Interviewer: What surface of the target does this minibinder cover?

Designer: The target is an F420-dependent oxidoreductase, and the binder lays its first and fourth helices across a patch of loops, strands and helices. All the structures are predicted, and every change in binding is a computer model's assessment of them rather than a measurement.

Interviewer: The target sequence is: MPDAPLPETALTFLRKPNPAVMATVTKDGRPVSVATWYLIEDDGLLMLCMNADRARLKHLQNNGHVSLTVLAADDFGTHISVQGHVVSIKPDEGLADIDRLSRHFLGKDYPARESPLVTVHVEIDRWFGWSGGRPLQD

The starting binder, our first baseline, is: MSEEEQKLEFIIEFFIEKASDSDADGEKAKLFVLRARKAQRKKKDNDVESFFDIFADLFKSFDGDGRLYFQVAALLNI

The two are predicted to dock like this:
């Protein structure tokens, strides 16, 4: 897998509201994956949000390694996988971060205004992409 | 309303907007909305139309475009 930074073509893809699966690692080394929303920040960090009570947050607090696989919503032949590590975990006070995600993916602010949400930022270390039957180039 | 019910209302509203499309996905969105509202009217305390049952019916109703269904599933995982 190529090292970061991602090429602009990969960043353009990741900025679209594409379907994504995140993977975390349990304390005893088991992989766990779930469907999730994500955003790529202007500085290239990956932003994730979740309820404070989610198992995947506990996984990230113990082991900061994250993988995200993003599939093109409109092109079966395109996907990008990233590997990264957690650099920040903070409460989403005022729900501003989840509202950014909700507007991006579904066009409306997040509905549950009393949810105790947490924002996780991930620095991307490595990436791999596939499109048109061949690996994406850096 | 519980958090699950708030997410369900949000999902229903999303598909109401989708229902205005004149394609096959718009017709499926109309059917989902009708089924979801019927299930809400029949809701009894504590169990019937649990979030998972409504979610399963949504999945069955929207078989032509898994992309939209995926975003709903991602919302539920928040």
């Amino acid at each position: 897998m190529p090292d970061a930074p991602l090429p602009e073509t990969a960043l353009t893809f990741l900025r679209k509201p594409n379907p994504a699966v995140m993977a975390t690692v349990t304390k005893d080394g088991r992989p766990v994956s779930v469907a999730t929303w994500y955003l790529i920040e202007d500085d290239g960090l990956l932003m994730l949000c979740m309820n404070a009570d989610r198992a995947r947050l506990k996984h990230l607090q113990n082991n900061g390694h994250v993988s995200l696989t993003v599939l093109a919503a409109d092109d079966f032949g395109t996907h990008i996988s990233v590997q990264g590590h957690v650099v920040s975990i903070k409460p989403d006070e005022g729900l501003a971060d989840i509202d950014r995600l909700s507007r991006h993916f579904l066009g409306k602010d997040y509905p549950a205004r009393e949810s105790p949400l947490v924002t996780v930022h991930v620095e991307i270390d490595r990436w791999f992409g596939w499109s048109g039957g061949r690996p994406l180039q850096d | 309303m519980s958090e699950e019910e708030q997410k369900l209302e949000f999902i229903i509203e999303f598909f109401i907007e989708k229902a205005s499309d004149s394609d096959a996905d718009g017709e499926k969105a109309k059917l989902f909305v009708l089924r979801a509202r019927k299930a809400q009217r029949k809701k009894k305390d504590n169990d019937v139309e649990s979030f998972f049952d409504i979610f399963a019916d949504l999945f069955k109703s929207f078989d032509g475009d898994g992309r939209l269904y995926f975003q709903v599933a991602a919302l539920l995982n928040i």

Is E3S/Q6M expected to enhance or reduce affinity?

Designer: It is expected to do neither. In the binder's first helix, Glu3 hydrogen-bonds to the target's Asn51, Tyr110 and Ser115, whereas the shorter Ser3 only grazes the surface. Met6 keeps Gln6's contact with target Ala112 and adds Pro111. The effects may cancel, or both may be small.

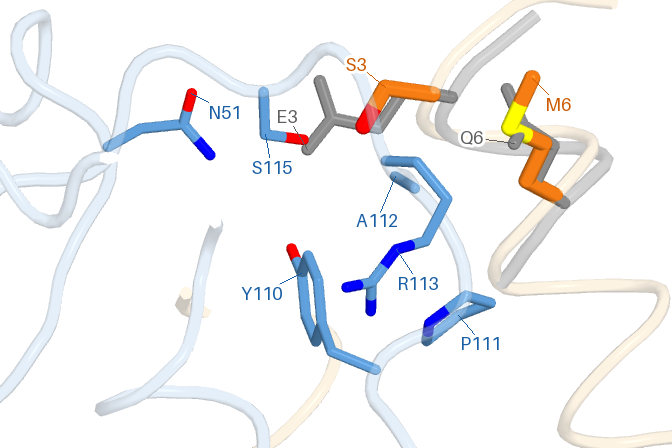
E3S/Q6M, with old side chains in gray, new ones in orange, and target residues including Asn51, Pro111 and Ser115 in blue. In every panel, a dashed line is a polar contact in that particular model; the discussion ignores those that don't recur across predictions.

Interviewer: Does L75F make the binder hold the target better?

Designer: No, predicted binding stays about the same. Leu75, in the fourth helix, rests against the target's Trp37 and Tyr110. Phenylalanine also reaches Leu106 and Pro111, but binder Glu3 and Lys7 lose touch with Tyr110, which may offset the gain.

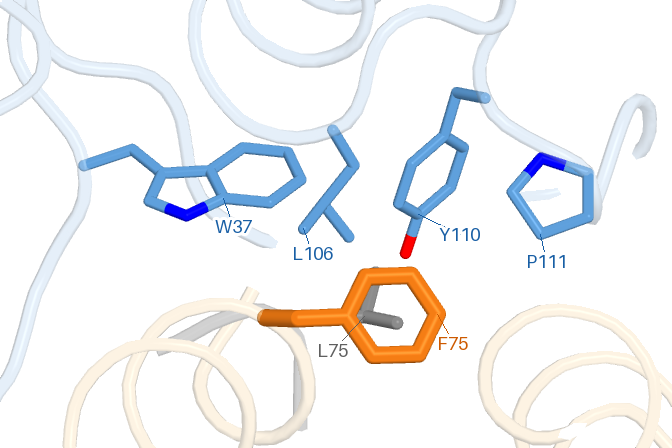
L75F beside target Trp37, Leu106, Tyr110 and Pro111.

Interviewer: Does E13D/R67L compromise binding relative to the baseline?

Designer: No, it is predicted to match it. Shortening Glu13 in the first helix removes a salt bridge to target Lys108. In the fourth helix, Leu67 keeps arginine's contact with target Ala73 and adds Pro19, a possible compensation.

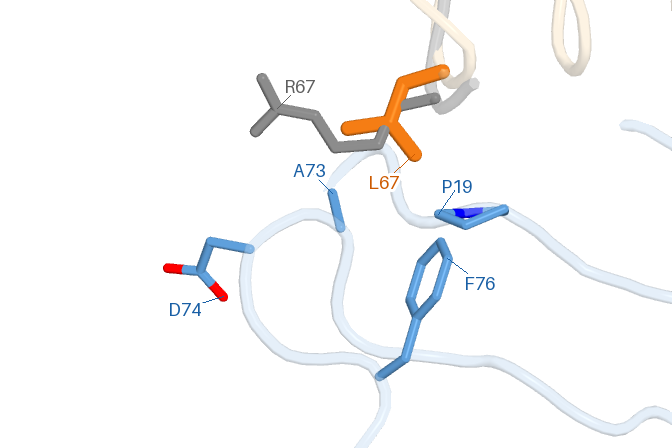
R67L with target Pro19, Ala73, Asp74 and Phe76.

Interviewer: Should F10N/L75I raise or lower affinity?

Designer: It is expected to lower it. The binder's Phe10 lies against target Leu106, Lys108 and Pro111, and its Leu75 against Trp37 and Tyr110. The mutant cannot be placed reliably, so its contacts are unknown. Trading a large ring for a small polar amide is a plausible cost, but the two substitutions cannot be separated.

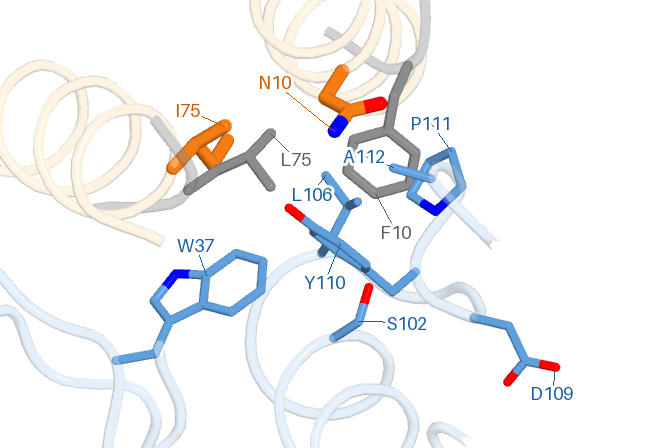
F10N/L75I among target residues including Trp37, Leu106, Tyr110 and Pro111.

Interviewer: Does E13H/I78E improve binding?

Designer: No, computed binding is roughly unchanged. His13 gives up the salt bridge to target Lys108. At the binder's tail, Ile78 nestles among the target's Trp37, Ile98, Tyr110 and Leu117. Glutamate loses part of that packing but forms a salt bridge with target Arg56 and a hydrogen bond to Thr36, so polar partners may make up the difference.

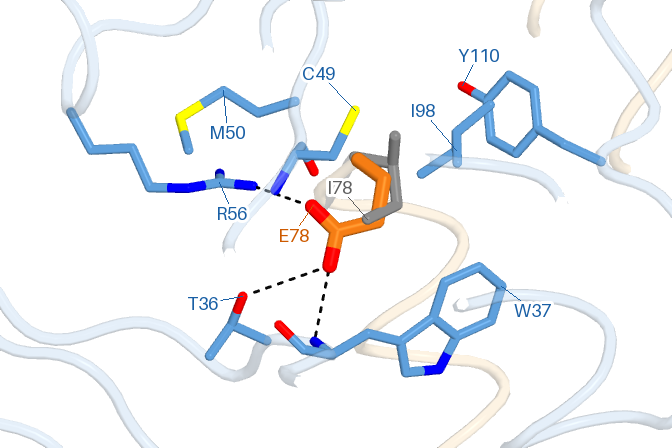
I78E with target residues including Thr36, Trp37, Arg56 and Ile98.

Interviewer: Does R67V weaken binding against the baseline?

Designer: No, it is a predicted improvement and becomes the new baseline. Arg67 touches only Ala73 on the target, while valine meets Pro19, Ala73 and Phe76. A compact, branched hydrocarbon seems to suit this nonpolar patch better than a long charged chain. The earlier leucine does not pick up Phe76.

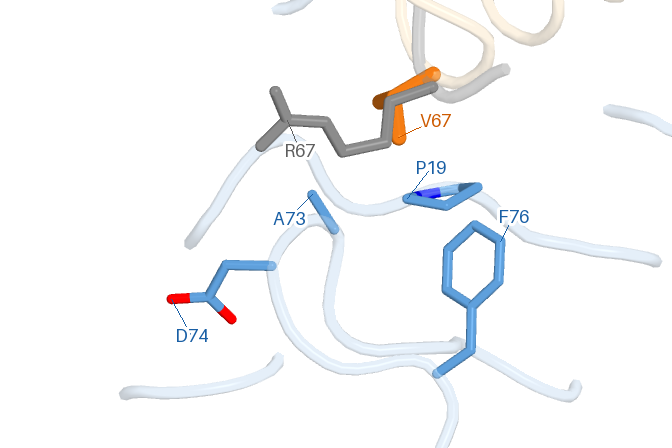
R67V with target Pro19, Ala73, Asp74 and Phe76.

Interviewer: Is F70D expected to be affinity-enhancing or affinity-reducing?

Designer: It is expected to be reducing. Phe70, in the fourth helix, covers the target's Pro19, Ala20 and Ala35. Aspartate retains only Pro19, and binder Val67 loses target Phe76 too. A small charged group is probably a poor cover for this nonpolar surface.

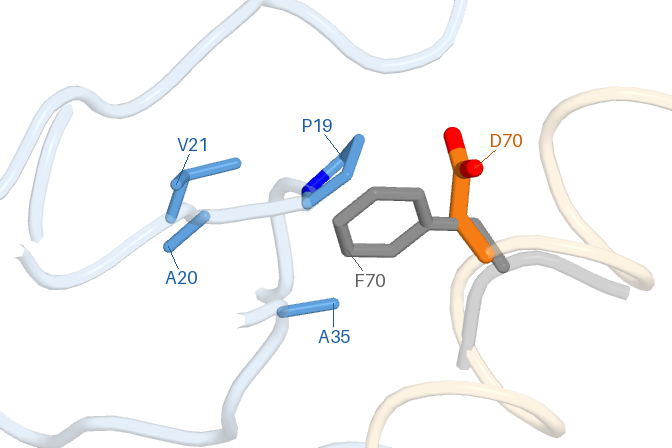
F70D beside target Pro19, Ala20, Val21 and Ala35.

Interviewer: Does the K7R/F70L mutant bind better?

Designer: No, it is modelled to bind worse. Leu70 is hydrophobic, yet it too keeps only target Pro19, suggesting that the ring's reach matters. Arg7, like Lys7, leans on target Tyr110 near the positively charged Arg54, and it may share responsibility.

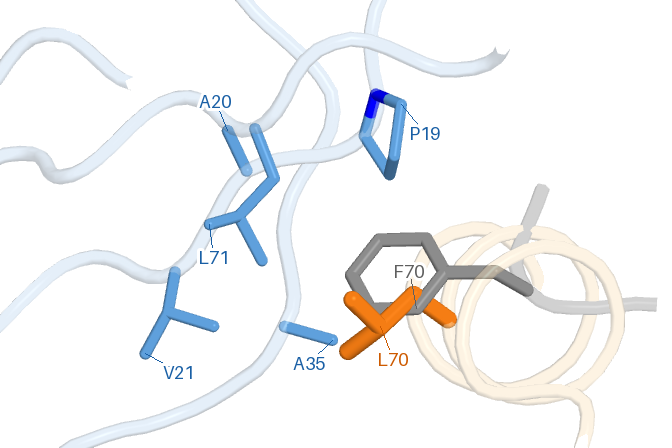
F70L with target residues including Pro19, Ala20 and Ala35.

Interviewer: Does Q71F/I78V compromise binding?

Designer: No, predicted binding improves, and both substitutions join the baseline. In the fourth helix, Phe71 gives up glutamine's side-chain hydrogen bond to target Trp37 but keeps the backbone one, and its packing spreads from Phe105 to Pro17, Asn18, Pro19 and Leu106. Val78 keeps isoleucine's hydrophobic neighbours and adds a backbone hydrogen bond to target Asn51. Either substitution, or both, could supply the gain.

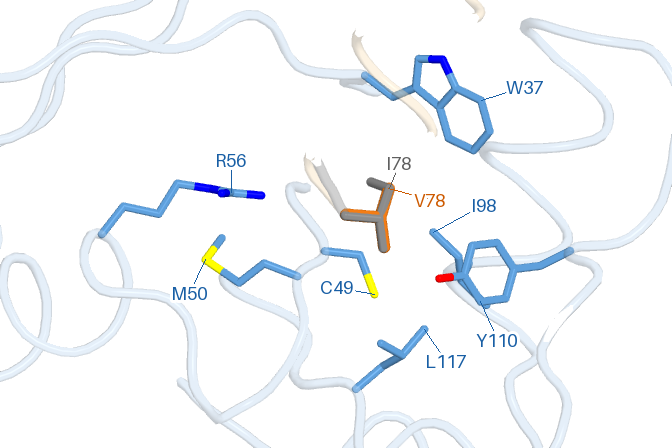
I78V among target residues including Trp37, Ile98, Tyr110 and Leu117.

Interviewer: Which way is F14M/L75D expected to move affinity?

Designer: Sharply down, in the prediction. In the baseline, Phe14 in the first helix touches target Leu106, and Leu75 sits against Trp37, Leu106 and Tyr110. No dependable arrangement emerges for the mutant. Burying aspartate's charge among those side chains would probably be costly, though Met14 may contribute.

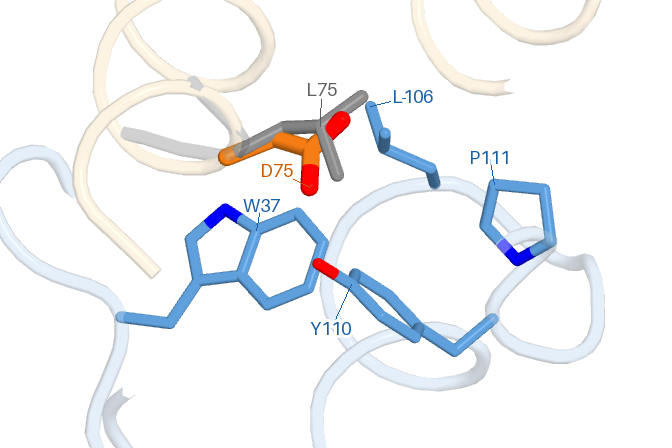
L75D with target Trp37, Leu106, Tyr110 and Pro111.

Interviewer: Does K7Y/L75Q give tighter binding?

Designer: No, predicted binding is far worse. Tyr7 removes a positive charge near target Arg54, while Gln75 puts an amide where leucine meets target Trp37 and Leu106. The complex is too uncertain to read new contacts from. Both polar replacements at binder position 75 accompany large losses, which suggests a need for hydrophobicity, although neither appears alone.

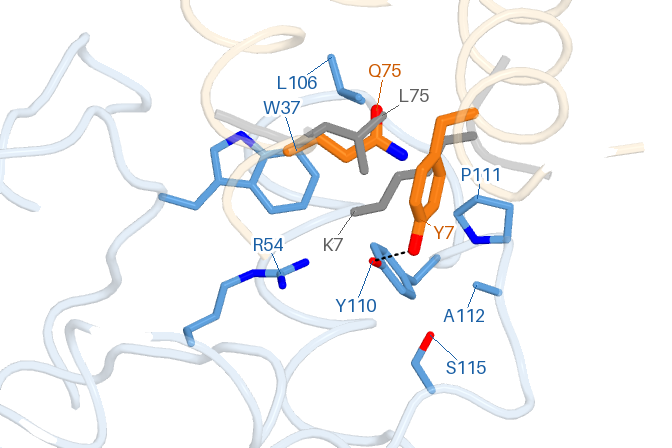
K7Y/L75Q with target residues including Trp37, Arg54, Leu106 and Tyr110.

Interviewer: Does K7R/F14M cost anything relative to the baseline?

Designer: Yes, it compromises computed binding. Arg7 and Met14 keep their predecessors' target partners, so their own contacts don't explain it. The cause may be indirect: binder Glu13 loses its salt bridge to target Lys108, and binder Phe71 loses target Leu106.

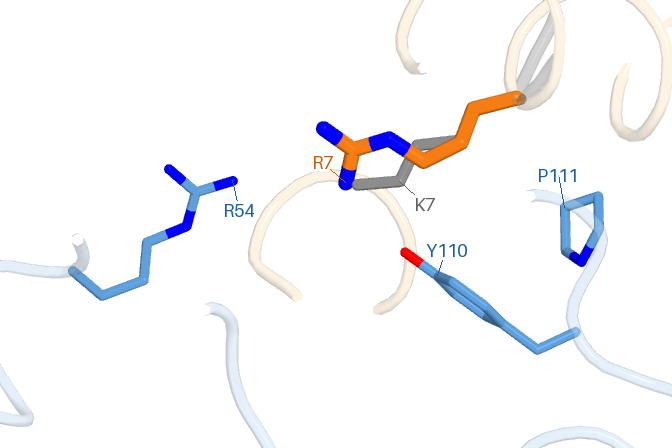
K7R beside target Arg54, Tyr110 and Pro111.

Interviewer: Is F10I likely to enhance or reduce affinity?

Designer: It is expected to reduce it greatly. From the first helix, Phe10 spans the target's Leu106, Lys108 and Pro111, while isoleucine reaches only Pro111. Binder Glu3 and Phe71 also shed contacts. Hydrophobicity alone seems insufficient here, and the broad, flat ring probably matters.

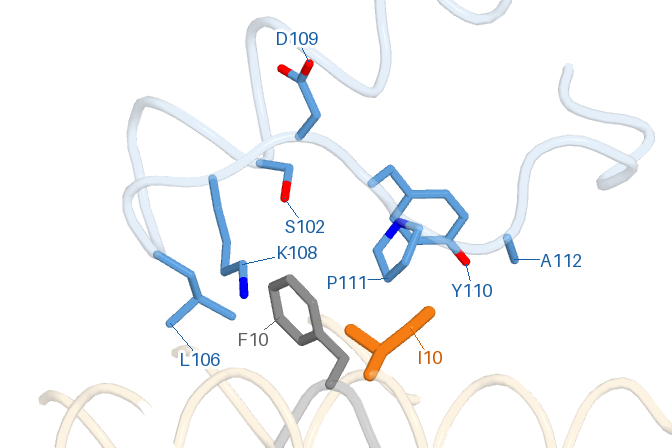
F10I with target residues including Leu106, Lys108 and Pro111.

Interviewer: Does F10E make it bind better?

Designer: No, it is predicted to bind far worse. One might imagine glutamate pairing with target Lys108, but the mutant has no trustworthy placement to support that. It probably forfeits the ring's packing while bringing a charge up to target Leu106 and Pro111.

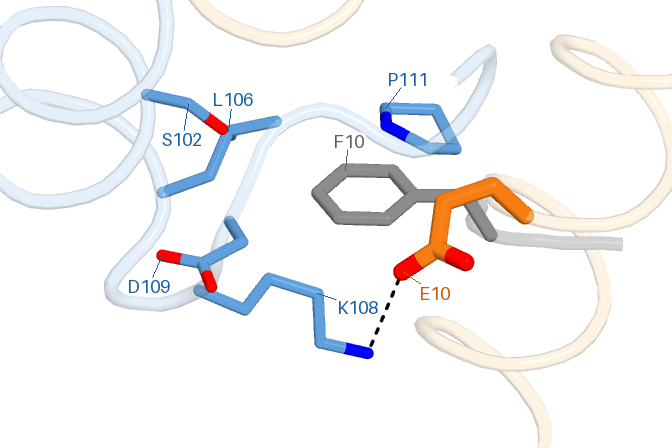
F10E near target residues including Leu106, Lys108 and Asp109.

Interviewer: Does E3D compromise binding?

Designer: No, in the model it matches the baseline. Asp3 keeps target Ala112 and Ser115 but loses the hydrogen bonds to Asn51 and Tyr110. Together with the earlier serine, this suggests those bonds add little, perhaps because water competes for them.

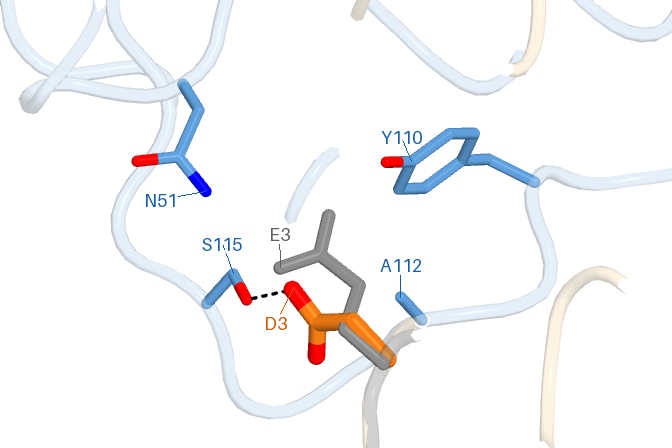
E3D with target Asn51, Tyr110, Ala112 and Ser115.

Interviewer: Should F14V strengthen or weaken affinity?

Designer: It is expected to strengthen it, and it is carried forward. Valine touches target Leu106, as phenylalanine does, and neighbouring binder Glu13 now rests against target Lys108. A smaller side chain may let the helix settle differently, but some contacts disappear elsewhere, so the explanation is uncertain.

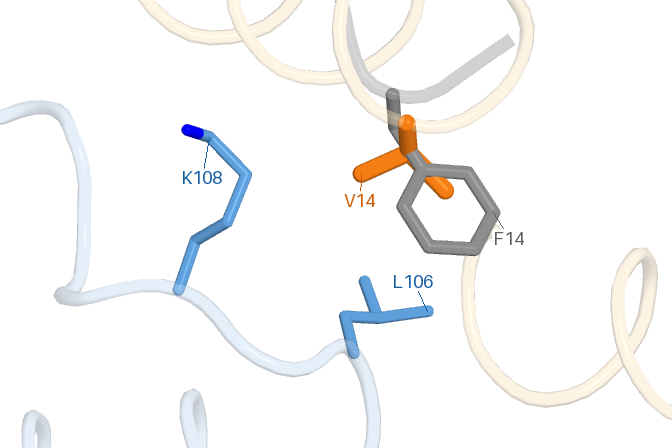
F14V beside target Leu106 and Lys108.

Interviewer: Does K28A/R35K improve binding?

Designer: Yes, predicted binding goes up, and this mutant becomes the baseline. Both positions lie in the binder's second helix, with no lasting target contact before or after. Elsewhere, binder Glu3 and Lys7 lose target Tyr110. The contacts don't account for the gain.

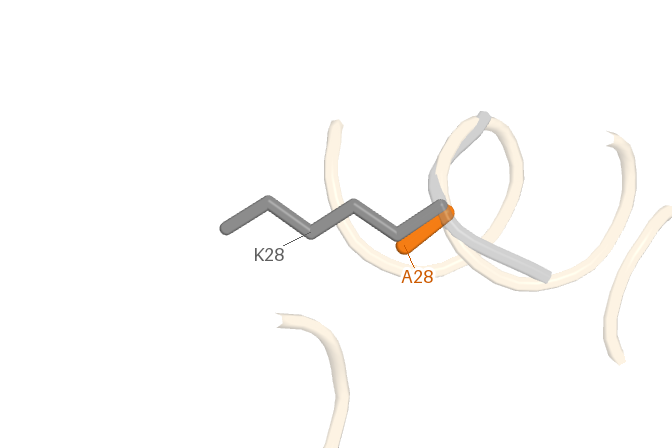
K28A, with no target residue near enough to be drawn.

Interviewer: Does F10R/F71Y compromise binding relative to that baseline?

Designer: Yes, severely, according to the prediction. Arg10 retains target Lys108 and Pro111 and hydrogen-bonds to the backbone of Asp109, while Tyr71 bonds to the backbone of target Pro17. However, both lose target Leu106, as does binder Val14. The new polar bonds apparently cannot replace that packing, though each substitution's share is unknown.

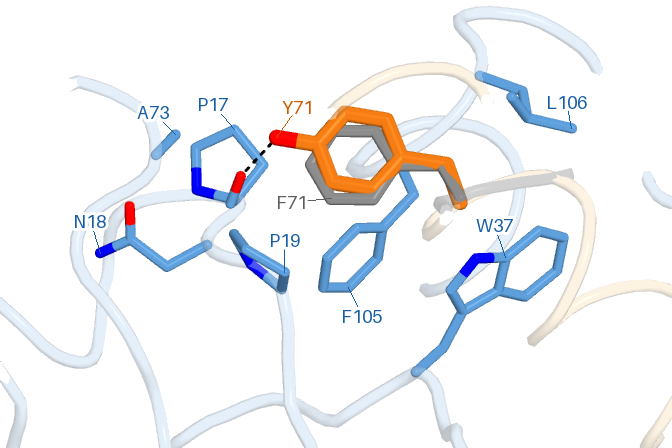
F71Y with target residues including Pro17, Pro19, Phe105 and Leu106.

Interviewer: Which design comes out best overall?

Designer: The one carrying F14V/K28A/R35K/R67V/Q71F/I78V. It is predicted to bind far better than the start, with a confidently modelled interface.

Its sequence is: MSEEEQKLEFIIEVFIEKASDSDADGEAAKLFVLKARKAQRKKKDNDVESFFDIFADLFKSFDGDGVLYFFVAALLNV

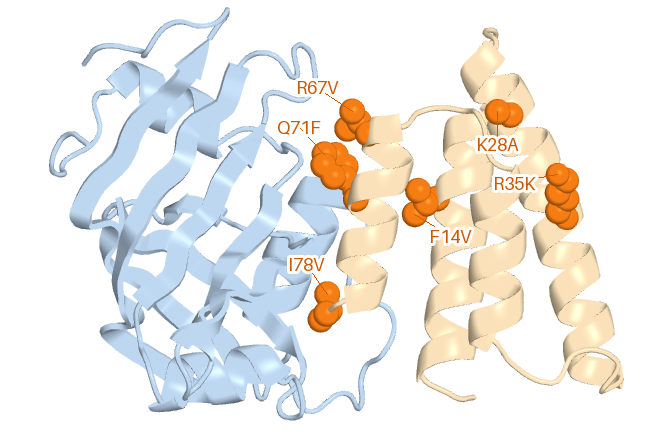
The whole final complex, with the target in pale blue, the binder in pale orange and the substituted side chains as orange spheres.

Interviewer: So what does this target want from a binder?

Designer: The predictions favor hydrophobic coverage around the target's Pro19, Trp37, Leu106 and Pro111. On the binder, that means phenylalanine at positions 10 and 70, leucine or phenylalanine at 75, and compact valines at 14 and 67. Phe71 and Val78 are favored as a pair, as are Ala28 and Lys35 away from the interface. Binder position 3 tolerates shorter polar residues, and 78 appears able to take a glutamate that pairs with target Arg56.

The predictions argue against giving up the rings at binder positions 10 and 70, putting a polar or charged side chain at 75, or trading packing around target Leu106 for extra hydrogen bonds.